Target, a bacterial esterase: MLFLHGAGERGSELDLAATHGPPKLADAGHEFPFVLVTPQCSASSQWVAELSTLSGLIDEVVATHRIDPTRVSVTGLSMGGYGTWSLAVRYPDRFAAIAPICGGMWLQSAAPLRRVPVWTFHGDADDVVPISATEQIVSELRSVGADVRFTRYAGVGHDSWTETYENPEVYDWLLSPRHGR

Starting binder, a 72-residue minibinder: MRLAFNADITEADLDGDEVTVRYVDRDGREREITFTDIRETPSGDAVLEYRFRRPDGSALDVAVTVPPSRLR

A model of the two together, with the target as the first chain:
Amino acid sequence: MLFLHGAGERGSELDLAATHGPPKLADAGHEFPFVLVTPQCSASSQWVAELSTLSGLIDEVVATHRIDPTRVSVTGLSMGGYGTWSLAVRYPDRFAAIAPICGGMWLQSAAPLRRVPVWTFHGDADDVVPISATEQIVSELRSVGADVRFTRYAGVGHDSWTETYENPEVYDWLLSPRHGR
Amino acid sequence: MRLAFNADITEADLDGDEVTVRYVDRDGREREITFTDIRETPSGDAVLEYRFRRPDGSALDVAVTVPPSRLR
Repeated sequence: MLFLHGAGERGSELDLAATHGPPKLADAGHEFPFVLVTPQCSASSQWVAELSTLSGLIDEVVATHRIDPTRVSVTGLSMGGYGTWSLAVRYPDRFAAIAPICGGMWLQSAAPLRRVPVWTFHGDADDVVPISATEQIVSELRSVGADVRFTRYAGVGHDSWTETYENPEVYDWLLSPRHGR
Repeated sequence: MRLAFNADITEADLDGDEVTVRYVDRDGREREITFTDIRETPSGDAVLEYRFRRPDGSALDVAVTVPPSRLR
């Protein structure tokens, strides 16, 4: 599982990349049944500028940890939500499932995700990234016949990732992708 | 030389506080990874911290967390 952190965790201190989500839970003693990959975005970059780097990182981890390449998933929050969407659009055949949280896409079509399993999450009171950013992508995916799952959190602001990553169903869903139904 | 690393390690070198391992990937190519830290979580996961090299030589910092069930 590849995890993409938010803009606040950029830097050169790798422990910051574990501030939220699966790496935070693992560091607190939560047991995950999967290999978790937590890259840290540099202070001067963003995940949408790192797509080829992330693709190469996945190749390295697949080789060095003997990962099944048909069972790779990506998830991320905020800036990492944008990264999750864009990475999967660029490499739609690489991911068995994706879980973008409170993210979006800028000037891109989601049509390449037609056959990629998606479960996306957004707070409807998010004033940092409006929920319309996810709603537009979900609407496009549905218009091309994709089966996208979308969880709206009523009254929730920008922090929609804490509740999402504490939900064990999210991990069960990400680990159970259905290839070619 | 199996430090939660599921490839055949051919060589390991110490240089200060960094550990460099060499291995052969599944395509038969010799590869190299330098770990900047190796630690364990409270549940016993291995955390491998290293710098992933881009083609231009610049690096991306990475943590790979490996559950005990995947260690040999």

The site spans the target's L36–P39 strand, the neighboring helix from E50 to H65, and a stretch from A26 to V35, with L14, Q40 and R66 at the edges. The binder's sixth strand pairs with the target strand through backbone hydrogen bonds, while its fifth strand faces the helix. All structures here are modeled, so every effect on binding is a prediction and none is a measurement. Mutations are always in the binder, and each mutant is compared with the reference, the best design so far.

F52Y+V62Y is computed to be neutral. Y52 covers target T53, G56, L57 and E60 just as phenylalanine does. Y62 stays against target P39 and L57, reaches V61 and hydrogen-bonds to E60, while binder Y50 switches its bond from target E60 to H65. The tyrosines seem to fit without net gain, and the starting design remains the reference.

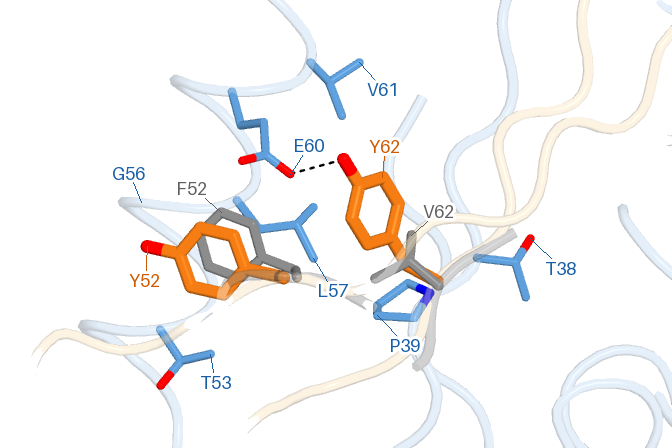
F52Y and V62Y near target P39, T53, L57 and E60, with old side chains gray, new ones orange and target residues blue. Each close-up shows one of several predicted models, with close polar atoms joined by dashes; the text follows the consensus of the predictions, so the two can differ.

N6Y+R39A+A63I is predicted to destabilize the complex. Y6 adds contact with target H65 and R66, and I63 keeps alanine's contacts with target L14 and T38. Removing binder R39 breaks the salt bridge to target D27, a plausible cost, though binder Y50 also loses its bond to target E60.

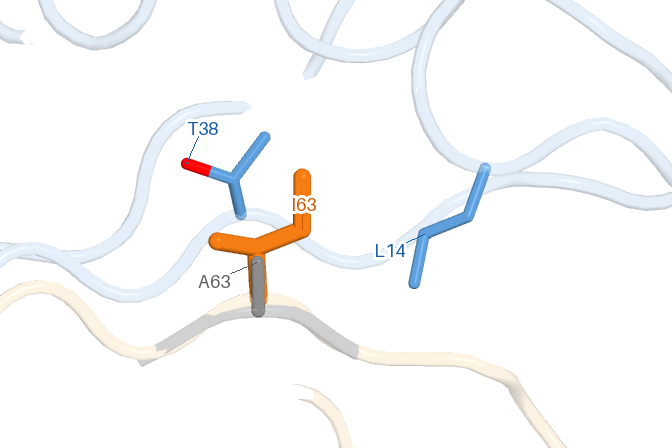
A63I beside target L14 and T38.

A7L+Y23E+L60P underperforms badly in silico. L7 makes no lasting contact, and E23 only grazes target T64, where tyrosine rested. P60 retains target T53 but lets go of P39. Proline is shorter than leucine and lacks a backbone NH, so it may both uncover this patch and disturb the pairing strand.

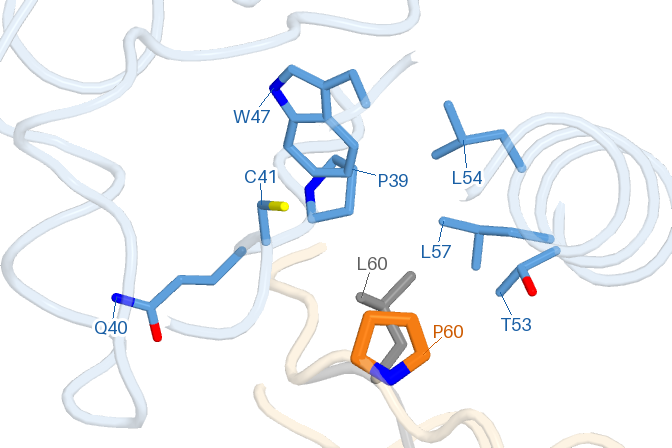
L60P with target P39, W47, T53 and L57.

F5D+R39Q+R54F is expected to hurt. D5 leaves target T64, and neutral Q39 gives up the salt bridge to target D27. F54 lies over target T53 and G56 but cannot reproduce arginine's salt bridge to E50 or hydrogen bond to T53. Binder F52 loses that same surface, suggesting that the rings compete for it.

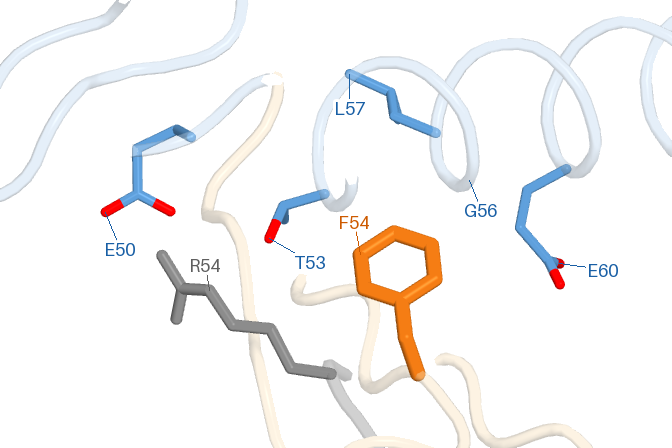
R54F with target E50, T53 and G56.

E49A+D61P makes no appreciable difference in silico. A49 nearly loses touch with target L14. P61 preserves aspartate's backbone hydrogen bond to target Q40, presumably through the carbonyl, which proline still offers. The reference is unchanged.

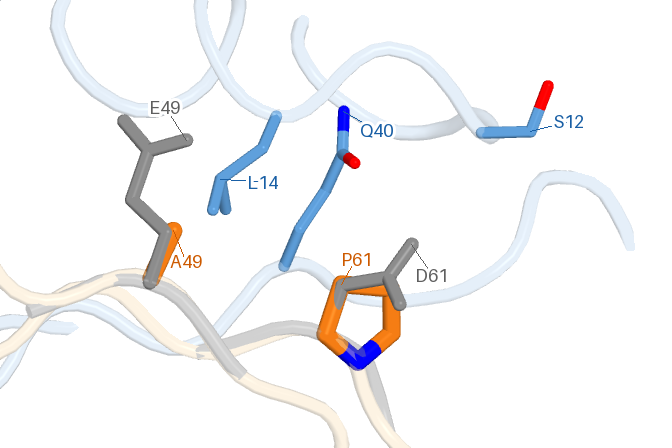
E49A and D61P near target S12, L14 and Q40.

S43G+F52I+R70K is computed to be unfavorable. G43 withdraws from target G29 and E31, and K70 stays by target V35 but drops arginine's hydrogen bond to the H65 backbone. I52 reaches only target E60, leaving T53, G56 and L57. A branched side chain probably covers the flat helix face around that glycine less well than a ring.

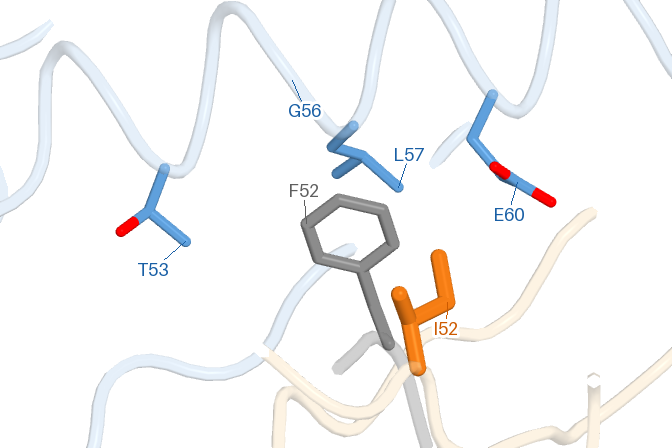
F52I opposite target T53, G56, L57 and E60.

P42S+L60R is predicted to destabilize the complex strongly. S42 loosens proline's contact with target G29, and binder T41 leaves target A26. R60 gains a salt bridge to target E50 but abandons P39 and T53. An exposed ion pair appears a poor exchange for leucine's nonpolar contacts.

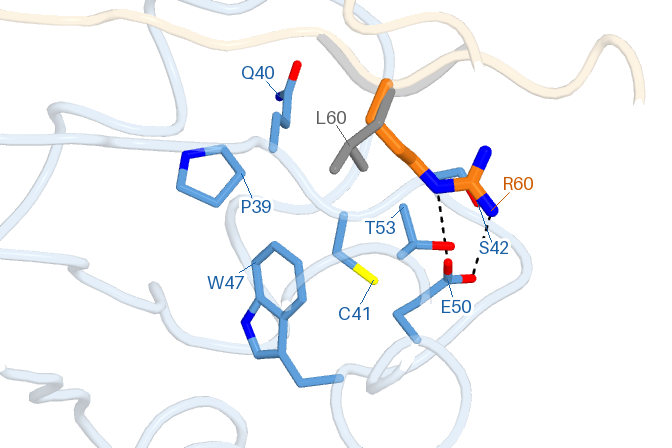
L60R with target P39, W47, E50 and T53.

A4P+I9D+I33V outperforms the reference in silico. P4 settles against target H65, which alanine only brushed, and D9 turns an idle position into a salt bridge with target R66. The smaller V33 touches target T64 as well as E60. Binder F5 now meets target H65, and binder Y23 hydrogen-bonds to target E60. A closer fit along the helix may explain the gain, though no single mutation can be credited. This mutant becomes the reference.

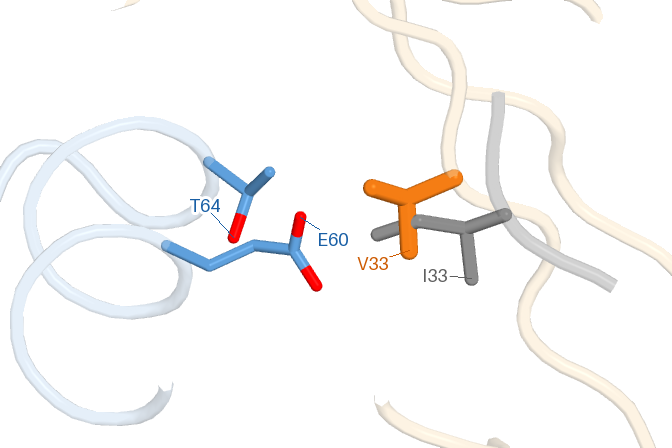
I33V beside target E60 and T64.

Y23R+R54K is expected to hurt. Tyrosine lies along target E60, A63 and T64 and hydrogen-bonds to E60, whereas R23 merely skims the latter two and forms no salt bridge despite the nearby acid. K54 keeps the salt bridge to target E50 but loses the hydrogen bond to T53. Positive charge alone seems an inadequate substitute for these residues.

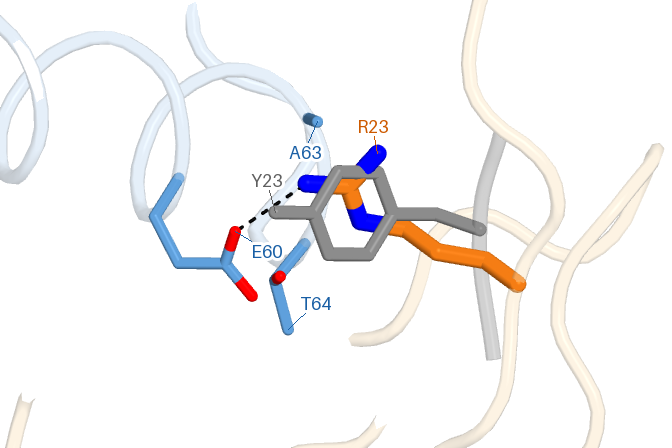
Y23R near target E60, A63 and T64.

R39T+L60Q+V66H is computed to be highly unfavorable. T39 forfeits the salt bridge to target D27. Q60 keeps target P39 and T53 and adds a hydrogen bond to the Q40 backbone, but putting an amide on a patch that suits leucine may carry a desolvation cost. H66 gains contact with target V35 and H65, while binder P4 and R70 lose their interactions with that histidine.

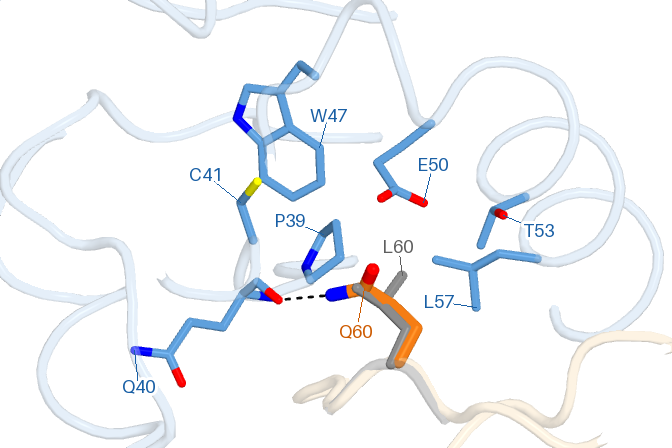
L60Q among target P39, Q40, T53 and L57.

V21I+V66S+P67W underperforms by a wide margin in silico. I21 still meets target T64, and S66 contributes little contact, like the valine before it. Proline 67 nestles against target P33, F34 and V35, but tryptophan moves to A26, E31, F32 and L36. The bulky ring probably rearranges this end of the interface, where binder T41 loses target A26.

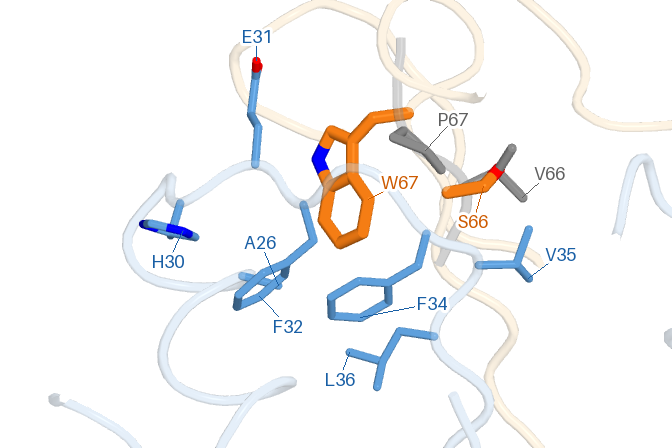
V66S and P67W near target A26, E31, F32, V35 and L36.

Y23N+R26Q is predicted to destabilize the complex. Neither new residue holds a contact. Asparagine looks too short to replace tyrosine along target E60, A63 and T64, and glutamine removes the salt bridge between binder R26 and target D59. Binder F5 and F35 also come away from target H65.

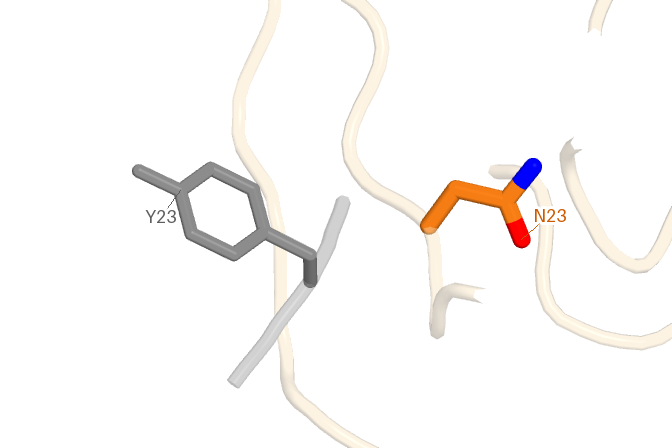
Y23N, with the old binder overlaid on the new pose and no target residue near enough to draw.

Y23L+V64L+P67G is expected to hurt severely. L64 extends beyond target H65 to V37 and V61, but L23 retains only target T64, and G67 gives up the P33–V35 segment of the target. Glycine removes both proline's contact surface and its rigidity. With the tryptophan mutant, this suggests that position 67 prefers a compact ring, although both mutants carry other changes.

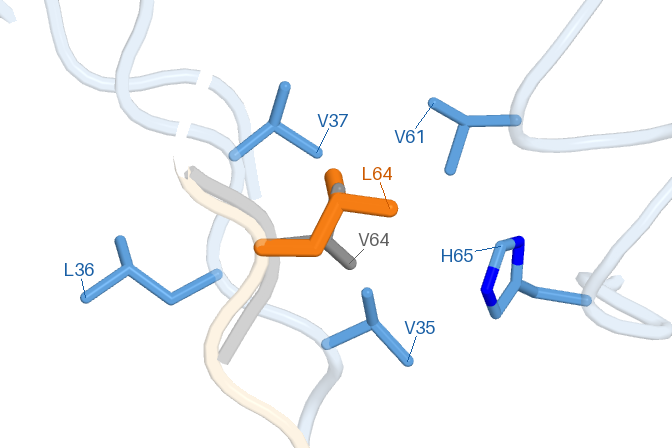
V64L with target V37, V61 and H65.

R26A+D61N+T65I has no clear computed effect, and the reference stands. A26 in the binder loses the salt bridge to target D59, while N61 keeps the backbone bond to target Q40. I65 maintains pairing with target L36 and extends to target P23 and A26. Either the salt bridge matters little or the added nonpolar contact offsets it.

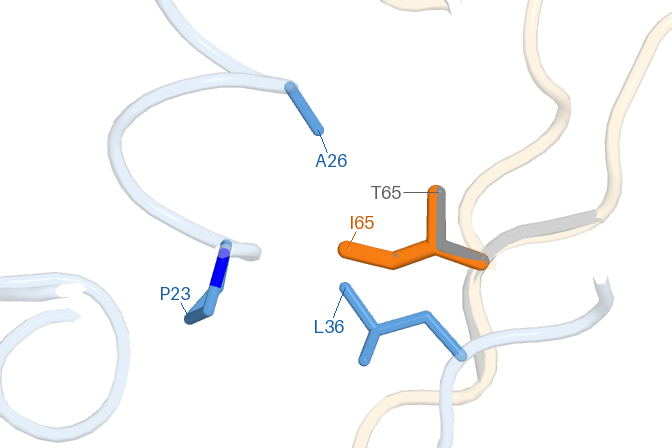
T65I beside target P23, A26 and L36.

A7V+D61P is predicted to stabilize the complex and is carried forward as the reference. Position 7 has no lasting target contact before or after. P61 keeps the backbone bond to target Q40 and now leans on L14, while binder D9 loses its salt bridge to target R66. Proline may stiffen the strand edge, but it brought no gain alongside E49A, so the contacts explain this result only partly.

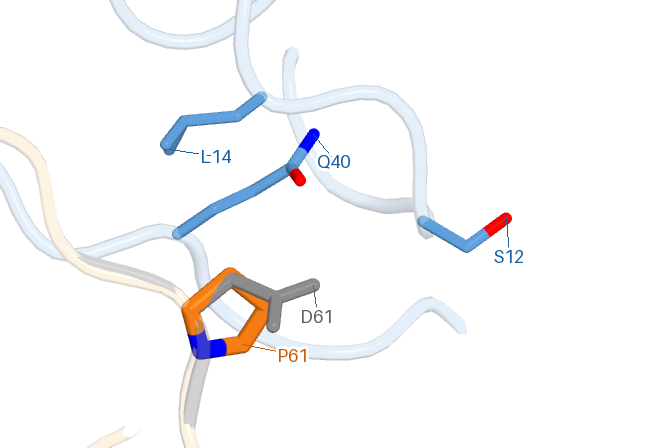
D61P with target S12, L14 and Q40.

S43K+F52D is computed to be unfavorable. K43 touches target G29 as serine does. D52 loses the whole patch of target T53, G56, L57 and E60, and binder R54 parts from target E50. A short carboxylate likely covers this surface poorly and may be repelled by the helix's glutamates.

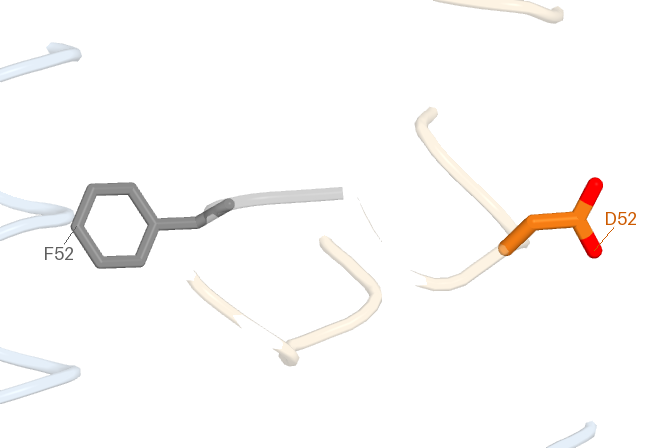
F52D, shown with the old binder superimposed on the new pose, where no target residue is close enough to appear.

V33K+D45Y underperforms in silico. K33 trades valine's close fit against target E60 and T64 for a salt bridge to E60. Y45 reaches target E31 and F32, well beyond aspartate's faint contacts, and bonds to the F32 backbone. However, binder F5 leaves target H65, V21 leaves target T64 and E11 loses a salt bridge to target R66, so loosening at the helix end may outweigh the additions.

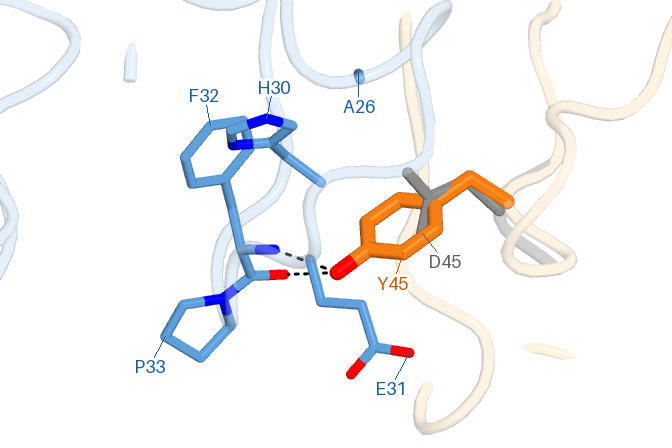
D45Y near target H30, E31, F32 and P33.

G57D+P61N+T65I is expected neither to help nor to hurt, and is not kept. Position 57 stays clear of the target. N61 preserves the backbone bond to target Q40 but loses L14, while I65 again adds target P23 and A26. These changes may cancel, or each may be small.

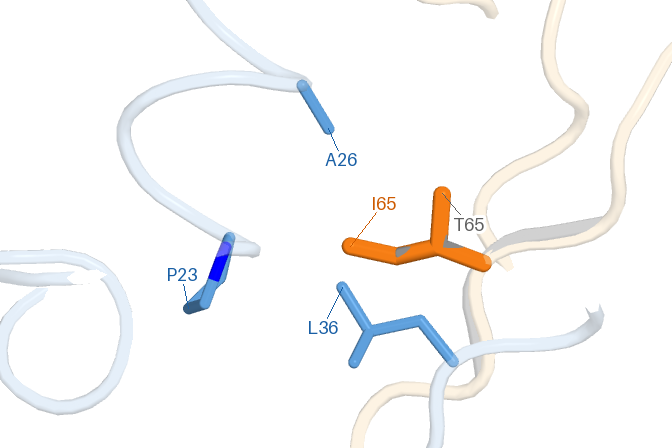
T65I against target P23, A26 and L36.

The best design overall is the starting sequence with A4P+A7V+I9D+I33V+D61P. It far outperforms the start in silico, and its interface is modeled with confidence.

Final binder: MRLPFNVDDTEADLDGDEVTVRYVDRDGREREVTFTDIRETPSGDAVLEYRFRRPDGSALPVAVTVPPSRLR

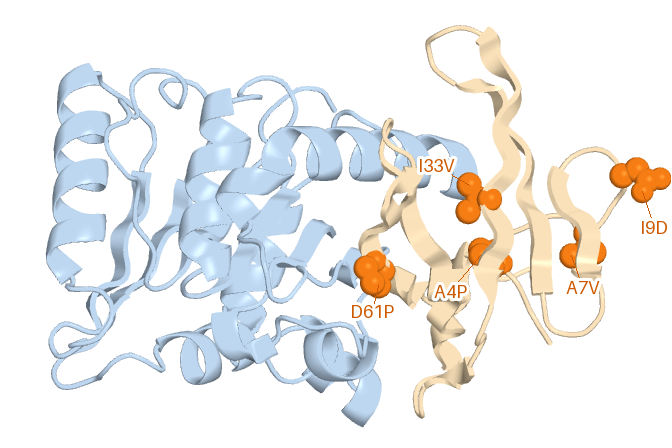
The final complex, with the target pale blue, the binder pale orange and side chains that differ from the start as orange spheres.

The predictions favor a binder that keeps backbone pairing from positions 61, 63 and 65 to target Q40, T38 and L36, with leucine at 60 over target P39 and T53 and proline at 67 against target P33–V35. Along the target helix, they favor an aromatic ring at binder position 52, tyrosine at 23 and a small nonpolar side chain at 33, with P4 and F5 meeting target H65. Binder arginines at 39 and 54 suit target D27 and E50. Positions 61 and 65 appear to allow more side-chain variety.

The modeled results argue against polar residues or proline at binder position 60, glycine or tryptophan at 67, removing the rings at 23 and 52, and trading a snug nonpolar contact for a salt bridge. Since every mutant combines mutations, these preferences are inferences, best supported where different replacements at one position agree.